The binder covers a surface of the AbiEi antitoxin C-terminal domain-containing protein from Actinomycetes where helices, short strands and loops meet. Leucines and valines lie there among glycines and polar or charged side chains. The binder is a 73-residue miniprotein that presents strands and loops to this surface.

Target sequence: MERTERNRAESTLRQRMGGAATHAEACRRLGGREELRRALSTGTLVNLWPGVVVLAEEVDDPATRARAALLRAGPEAVLSGLTALAVHGCRAALSRVTYVTVPYHRQVRRAPGLVVRQNGVREGEVVELDGLPTQVLDLALTEVLCTAEEQRAVSCLRQVASLPSGTEGLWALVEQRLRVRRDRRGTRRARALLRTVPGVLRRHARPAEHPDSSR

Starting binder sequence: MEIEIDLYLYKFFSRKSLYYIFFVRVKTGGGIRFAVVYVNADDGSVKFARFRSLRDRRIIRRILRRVRRELRR

Computed backbone of the complex, before any changes:
Amino acid sequence: MERTERNRAESTLRQRMGGAATHAEACRRLGGREELRRALSTGTLVNLWPGVVVLAEEVDDPATRARAALLRAGPEAVLSGLTALAVHGCRAALSRVTYVTVPYHRQVRRAPGLVVRQNGVREGEVVELDGLPTQVLDLALTEVLCTAEEQRAVSCLRQVASLPSGTEGLWALVEQRLRVRRDRRGTRRARALLRTVPGVLRRHARPAEHPDSSR
Amino acid sequence: MEIEIDLYLYKFFSRKSLYYIFFVRVKTGGGIRFAVVYVNADDGSVKFARFRSLRDRRIIRRILRRVRRELRR
Repeated sequence: MERTERNRAESTLRQRMGGAATHAEACRRLGGREELRRALSTGTLVNLWPGVVVLAEEVDDPATRARAALLRAGPEAVLSGLTALAVHGCRAALSRVTYVTVPYHRQVRRAPGLVVRQNGVREGEVVELDGLPTQVLDLALTEVLCTAEEQRAVSCLRQVASLPSGTEGLWALVEQRLRVRRDRRGTRRARALLRTVPGVLRRHARPAEHPDSSR
Repeated sequence: MEIEIDLYLYKFFSRKSLYYIFFVRVKTGGGIRFAVVYVNADDGSVKFARFRSLRDRRIIRRILRRVRRELRR
């Protein structure tokens, strides 16, 4: 009966992979090419993108899609923009499209639901969160404010601004990134959003969780 | 020789773990400088640290000590 084998395959993928794997890794974990073919034919696994399989039940899960995107884009890829914001808990950044950035020398073929951007990828701008290399929050937010559809950018900014503390330092870093950013497109809009969205730059500070000064 | 260190805590849940980001503003007689520290809140491990323009190891140690203190609550 294939039900037991399907359950084992699902458990293996969930336990280690977040529901995503390369074809080679899936073969290895399932016990061979025949087992992988069987999982695909029964609908337990889905070919999401060339060379990458995911659990069918997780094909629309943002974290599983983020893992799949990194597998597809290669070892130097970083979750970026809206996807990086979503990993940081910004639910307004959730999207059916997954965003990754790769270094300028990498070429990754297009795929439906996957946006690959080429840019400078600096180690000082990447953090690994639960196994996912991800742009640091200030960079991801800067990119969203400059490049995302305006209503989405506003929603993301409002949601980040509504958190109970920690935003004054974030705004200073975002303003600095906007000041030095080489790609000037969207910078004027990003600055305008920082000035006009309530609770961001124009908020009078009311520190509820201000740490003690150290002297 | 007054040194003011302000910590601004941002916390989020990433898939399985709770993380803290400490945005750190340091005011000295020489001006204002920033640091960013990511910490896994569940085990206290530092996952990322960037001490922009900060080179004084005494100040860096004080920052990390303040971060550890905040994690204990």

Every structure and binding outcome here is predicted, and none is measured. Each trial mutates the best design so far, called the reference, and is compared with it.

What does Y19V do in the binder's second strand?

Prediction: Computed affinity is about the same. Tyrosine lies against target L129 and D130 and hydrogen-bonds to D130. Valine keeps only the L129 contact, and binder S17 also loses a bond to D130. These polar contacts seem dispensable, perhaps because water can replace them. The starting design remains the reference.

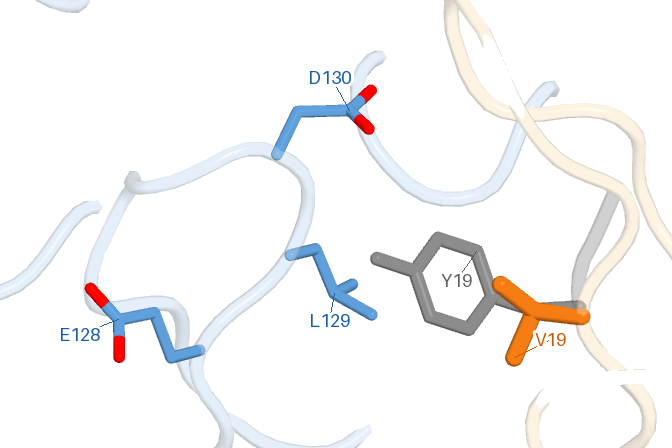
Y19V beside target E128, L129 and D130, with the old side chain gray, the new one orange and target residues blue. Here and below, any dashes link polar atoms that lie close in one sampled model; the discussion ignores those that don't recur across predictions.

How does Y38L, in the third strand, fare?

Prediction: It is strongly disfavored by the calculation. Tyrosine nestles among target H88, V127, L129 and V136, hydrogen-bonding to H88 and the L137 backbone. Leucine is shorter and has no hydroxyl, so it probably cannot do both jobs. The mutant cannot be placed reliably on the target and is dropped.

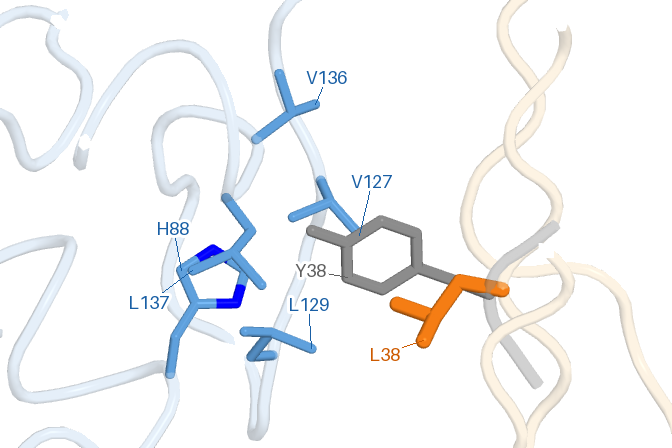
Y38L with target H88, V127, L129, V136 and L137.

What follows from L9H/Y38E, in the first and third strands?

Prediction: Computed affinity falls steeply. The binder sits differently, position 9 loses its backbone bonds to target S165 and G166, and glutamate 38 merely grazes target T167. A charge likely suits the tyrosine's largely nonpolar site poorly, although L9H may share the blame. Neither mutation is kept.

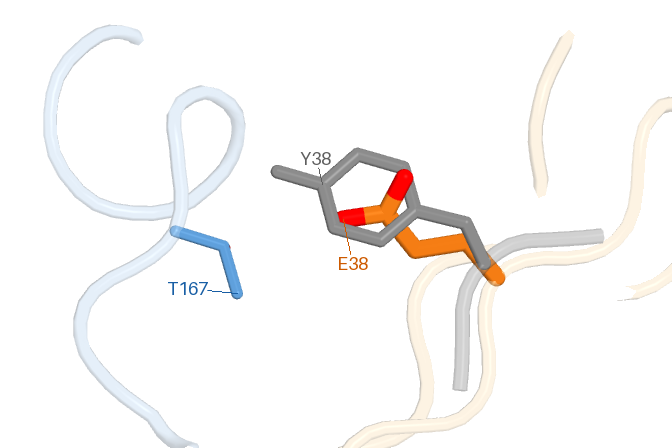
Y38E near target T167, with the old binder laid onto the new pose.

What about E4D/F12L/Y19N, across the first two strands?

Prediction: The trio comes out behind and is set aside. Position 4 has no lasting target contact either way. As the binder shifts, leucine 12 keeps phenylalanine's contact with target H88 but loses L129, while asparagine 19 gives up target D130 and only brushes L129. Removing both rings may leave that leucine poorly covered.

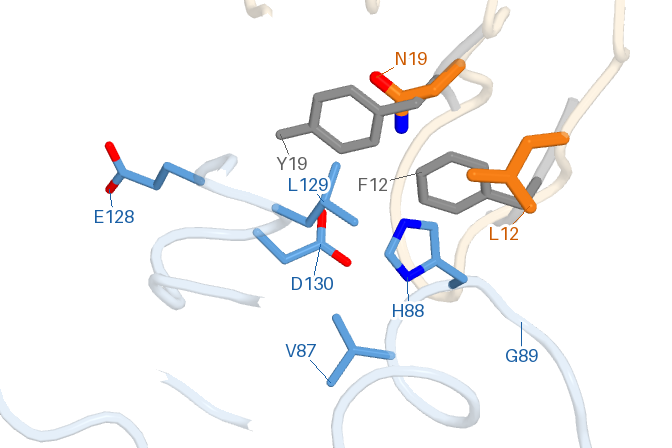
F12L and Y19N with target V87, H88, G89, E128, L129 and D130.

How does R15F, in the loop after the first strand, compare?

Prediction: Computed affinity rises. Arginine hardly reaches target A63 and D130, whereas phenylalanine settles against target P62, A63, A86, V87 and L132, and its backbone bonds to D130. The binder shifts, adding contacts from its Y10 to target V160 and T167. Covering a nonpolar patch with a ring plausibly explains the gain. R15F enters the reference.

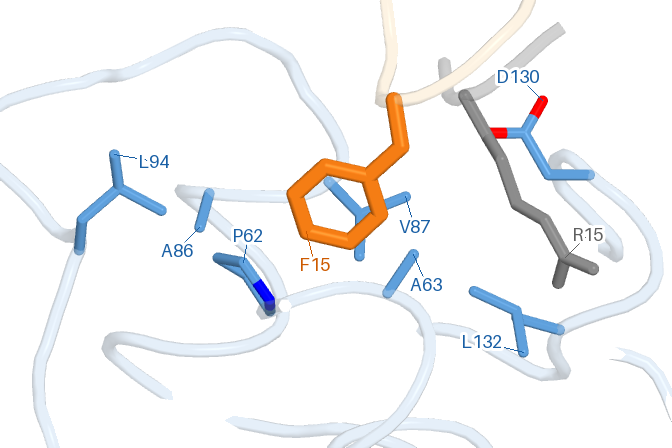
R15F with target P62, A63, A86, V87, L94, D130 and L132.

What happens with Y8K/K16R/R50F, in the first strand and two loops?

Prediction: The calculation disfavors the set, so the reference stands. Lysine 8 contacts target G166 instead of tyrosine's partners E168 and G169. Arginine 16 keeps the backbone bond to target D130 but loses the packing there. Phenylalanine 50 meets target G124 through a backbone bond, without arginine's side-chain bond and packing. Any of these losses could matter.

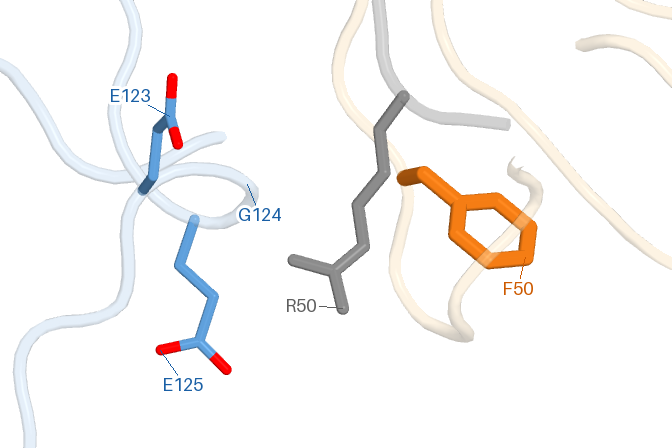
R50F beside target E123, G124 and E125.

What is the effect of L9E, in the first strand?

Prediction: The two designs come out about level. Leucine only skims target S165 and G166 in the reference, and glutamate bonds to S165 through its backbone, which needs no particular side chain. That may explain the tolerance. L9E is not carried forward.

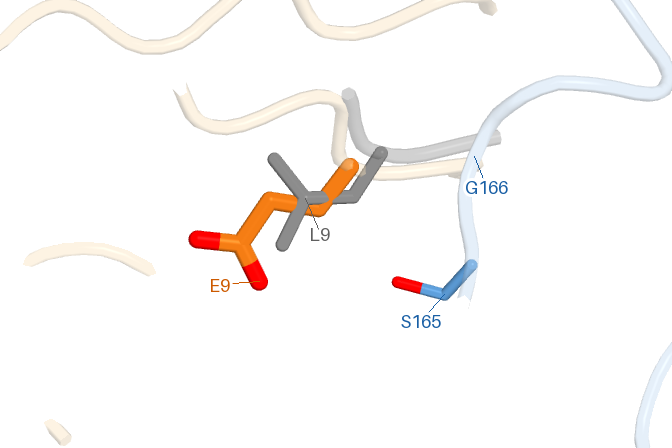
L9E beside target S165 and G166.

Where does F48L, in the fourth strand, leave the design?

Prediction: Modelled affinity hardly moves. Phenylalanine rests on target G124, V126, V127 and V136, while leucine makes no persistent contact. The contacts do not explain why this loss costs so little. The reference keeps F48.

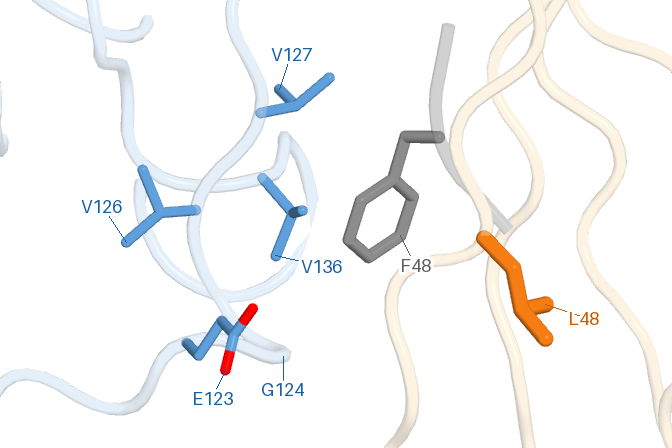
F48L with target E123, G124, V126, V127 and V136.

How does Y10N/V36T, in the first and third strands, fare?

Prediction: The pair is favored by the calculation and joins the reference. Tyrosine 10 contacts target L137, V160, L163 and T167. Asparagine retains L163 and hydrogen-bonds to the target S165 backbone, while binder F23 picks up target L137. Position 36 just brushes target L173 before and after. A small amide may suit the target loop's exposed backbone, but neither mutation is tested alone.

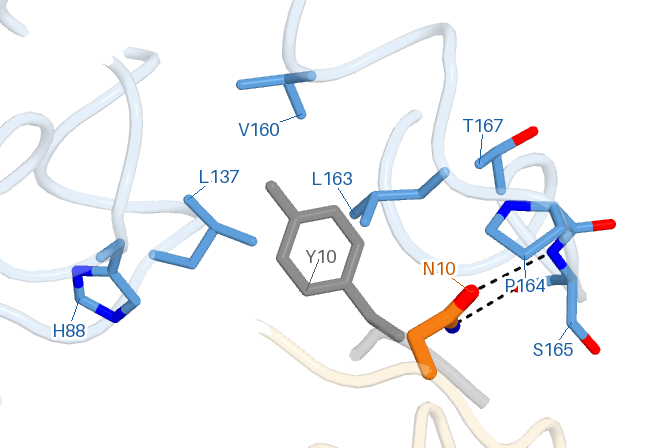
Y10N with target H88, L137, V160, L163, P164, S165 and T167.

What does S53E do in the loop after the fourth strand?

Prediction: The calculation shows no clear preference. Serine has no stable target partner, and glutamate only grazes target Q176, so this position seems peripheral. Binder S17 regains a bond to target D130 without evident benefit. The reference is unchanged.

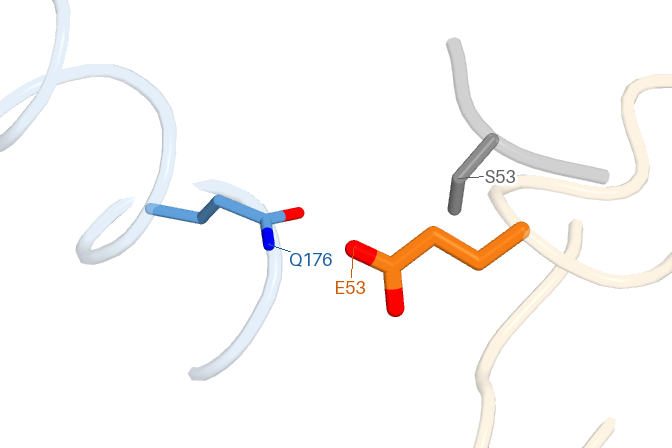
S53E near target Q176.

What comes of F12L/S17T/A49E, in the first strand and two loops?

Prediction: Expected affinity falls. Leucine 12 keeps target H88 but trades L129 for L163, and threonine 17 gains hydrogen bonds to target D130. Glutamate 49 presses against target V136, which alanine scarcely reaches, but brings a negative charge near target D138. Repulsion, the lost ring or both may outweigh the new bonds. All three are discarded.

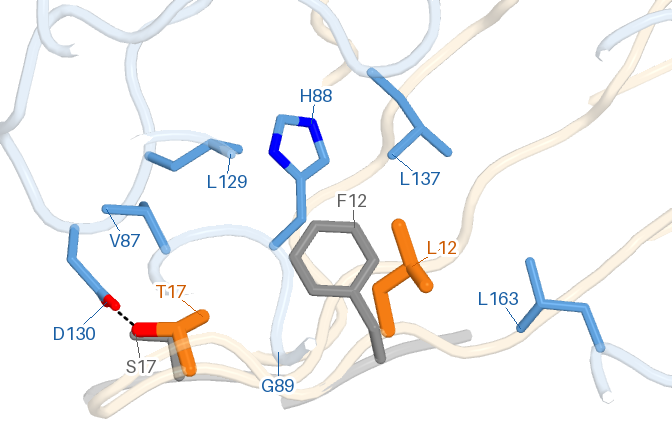
F12L and S17T with target V87, H88, G89, L129, D130, L137 and L163.

How does F34W/A49V/F51R, in the third strand and the loop after the fourth, compare?

Prediction: It comes out ahead and becomes the reference. Tryptophan 34 keeps target G169 and L173 and exchanges A172 for E168. Valine 49 turns glancing contacts with target G124 and V136 into packing. Arginine 51 gives up phenylalanine's packing against target Q176 and R177, keeps L173 and forms a salt bridge with D138, though it lies near the positive R177. Both fuller packing and charge pairing may help, and their shares cannot be separated.

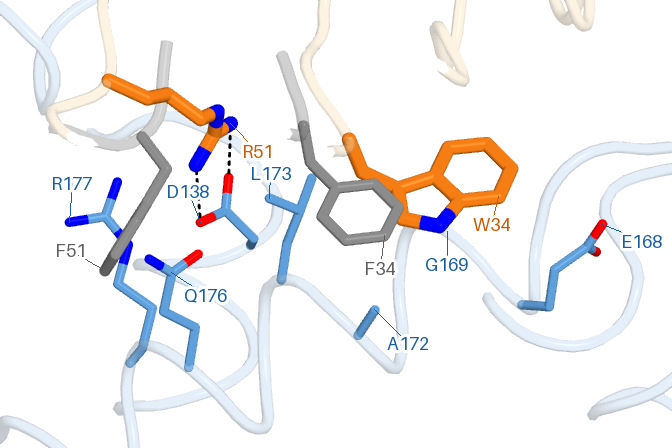
F34W and F51R with target D138, E168, G169, A172, L173, Q176 and R177.

What about L7I/Y8F/F13A, all in the first strand?

Prediction: This combination is disfavored and is not kept. Position 7 still lacks a regular target partner, and position 13 still only skims target V87, H88 and G89. Without its hydroxyl, the ring at 8 keeps target G166 but swaps S165 for E168. These small contact changes offer no clear explanation.

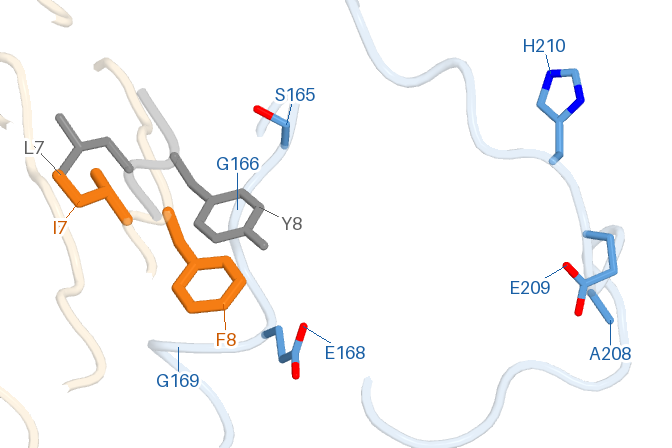
Y8F and L7I with target S165, G166, E168, G169, A208, E209 and H210.

What does Y8V do alone in that strand?

Prediction: Modelled affinity falls. Valine retains target S165 but loses G166. Elsewhere, binder S14, F23 and W34 lose packing against target V87, G166 and E168, respectively, although binder N10 gains a bond to the G166 backbone. The larger tyrosine may help seat the binder along this target loop, and it stays in the reference.

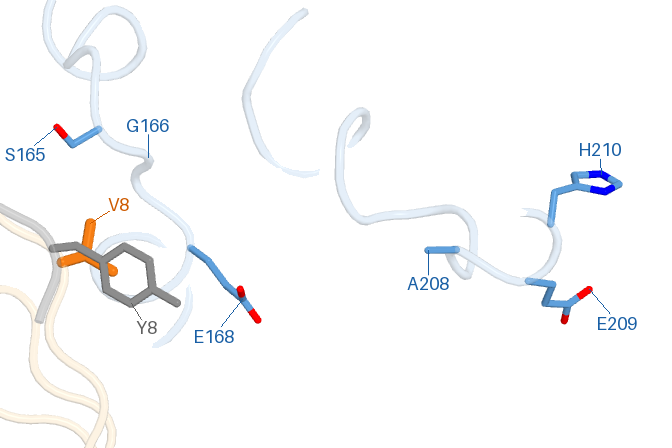
Y8V with target S165, G166, E168, A208, E209 and H210.

What is the effect of F12K, also in the first strand?

Prediction: The mutant comes out far behind and is dropped. Phenylalanine covers target H88 and L129, while lysine holds neither. The binder shifts, its Y8 and N10 lose their hold on target S165, and new bonds from its S17 and Y19 to target D130 do not compensate. A flexible, charged chain is probably a poor substitute for the flat ring here.

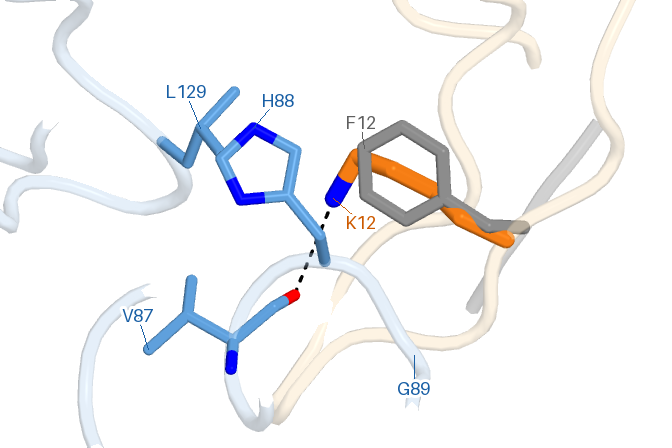
F12K with target V87, H88, G89 and L129.

What happens with L9T/F23L/R51F, in the first two strands and the loop after the fourth?

Prediction: The calculation favors the reference, which is retained. Threonine 9 preserves the backbone bond to target S165. Leucine 23 keeps target L170 but leaves L137, L163 and G166 for G169 and L173. Phenylalanine 51 loses the salt bridge to target D138 and only brushes Q176 and R177. The missing charge pair and the altered packing are both plausible causes.

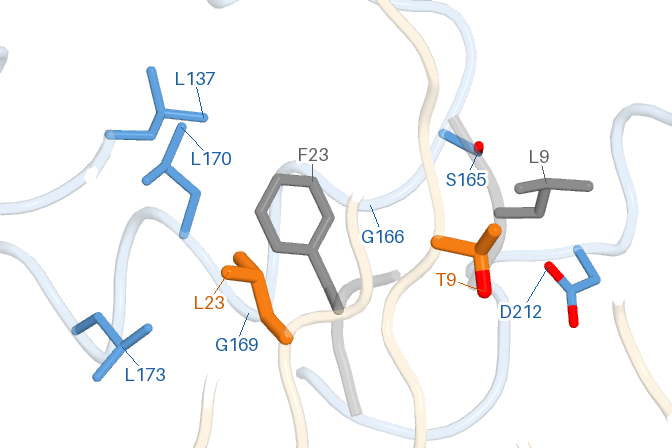
F23L and L9T with target L137, S165, G166, G169, L170, L173 and D212.

The best design overall carries Y10N/R15F/F34W/V36T/A49V/F51R. It comes out far ahead of the start in the prediction, and its interface is modelled with confidence.

Final binder sequence: MEIEIDLYLNKFFSFKSLYYIFFVRVKTGGGIRWATVYVNADDGSVKFVRRRSLRDRRIIRRILRRVRRELRR

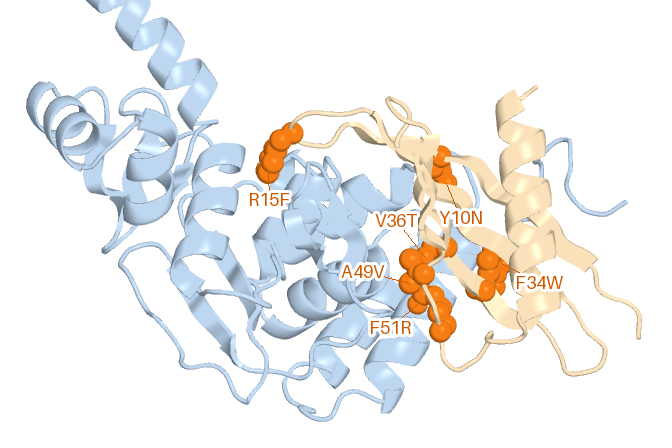
The whole final complex, with the target pale blue, the binder pale orange and side chains that differ from the start as orange spheres.

Against this target, the predictions favor well-placed aromatic side chains. Single mutations support binder Y38, which packs while bonding to target H88 and the L137 backbone; binder F12 over target H88 and L129; binder F15 on the nonpolar patch around target P62 and V87; and binder Y8 along target S165 and G166.

With less certainty, since they arrive in groups, the predictions also favor a small amide at binder position 10, a large ring at 34, a compact nonpolar residue at 49 and a positive charge at 51, facing target D138. Binder positions 9, 19, 48 and 53 tolerate the single mutations tried. The calculations argue against shrinking the rings at 8 and 38, placing lysine at 12 and, more tentatively, placing an acid at 38 or 49. Extra hydrogen bonds to target D130 show no sign of making up for lost aromatic packing.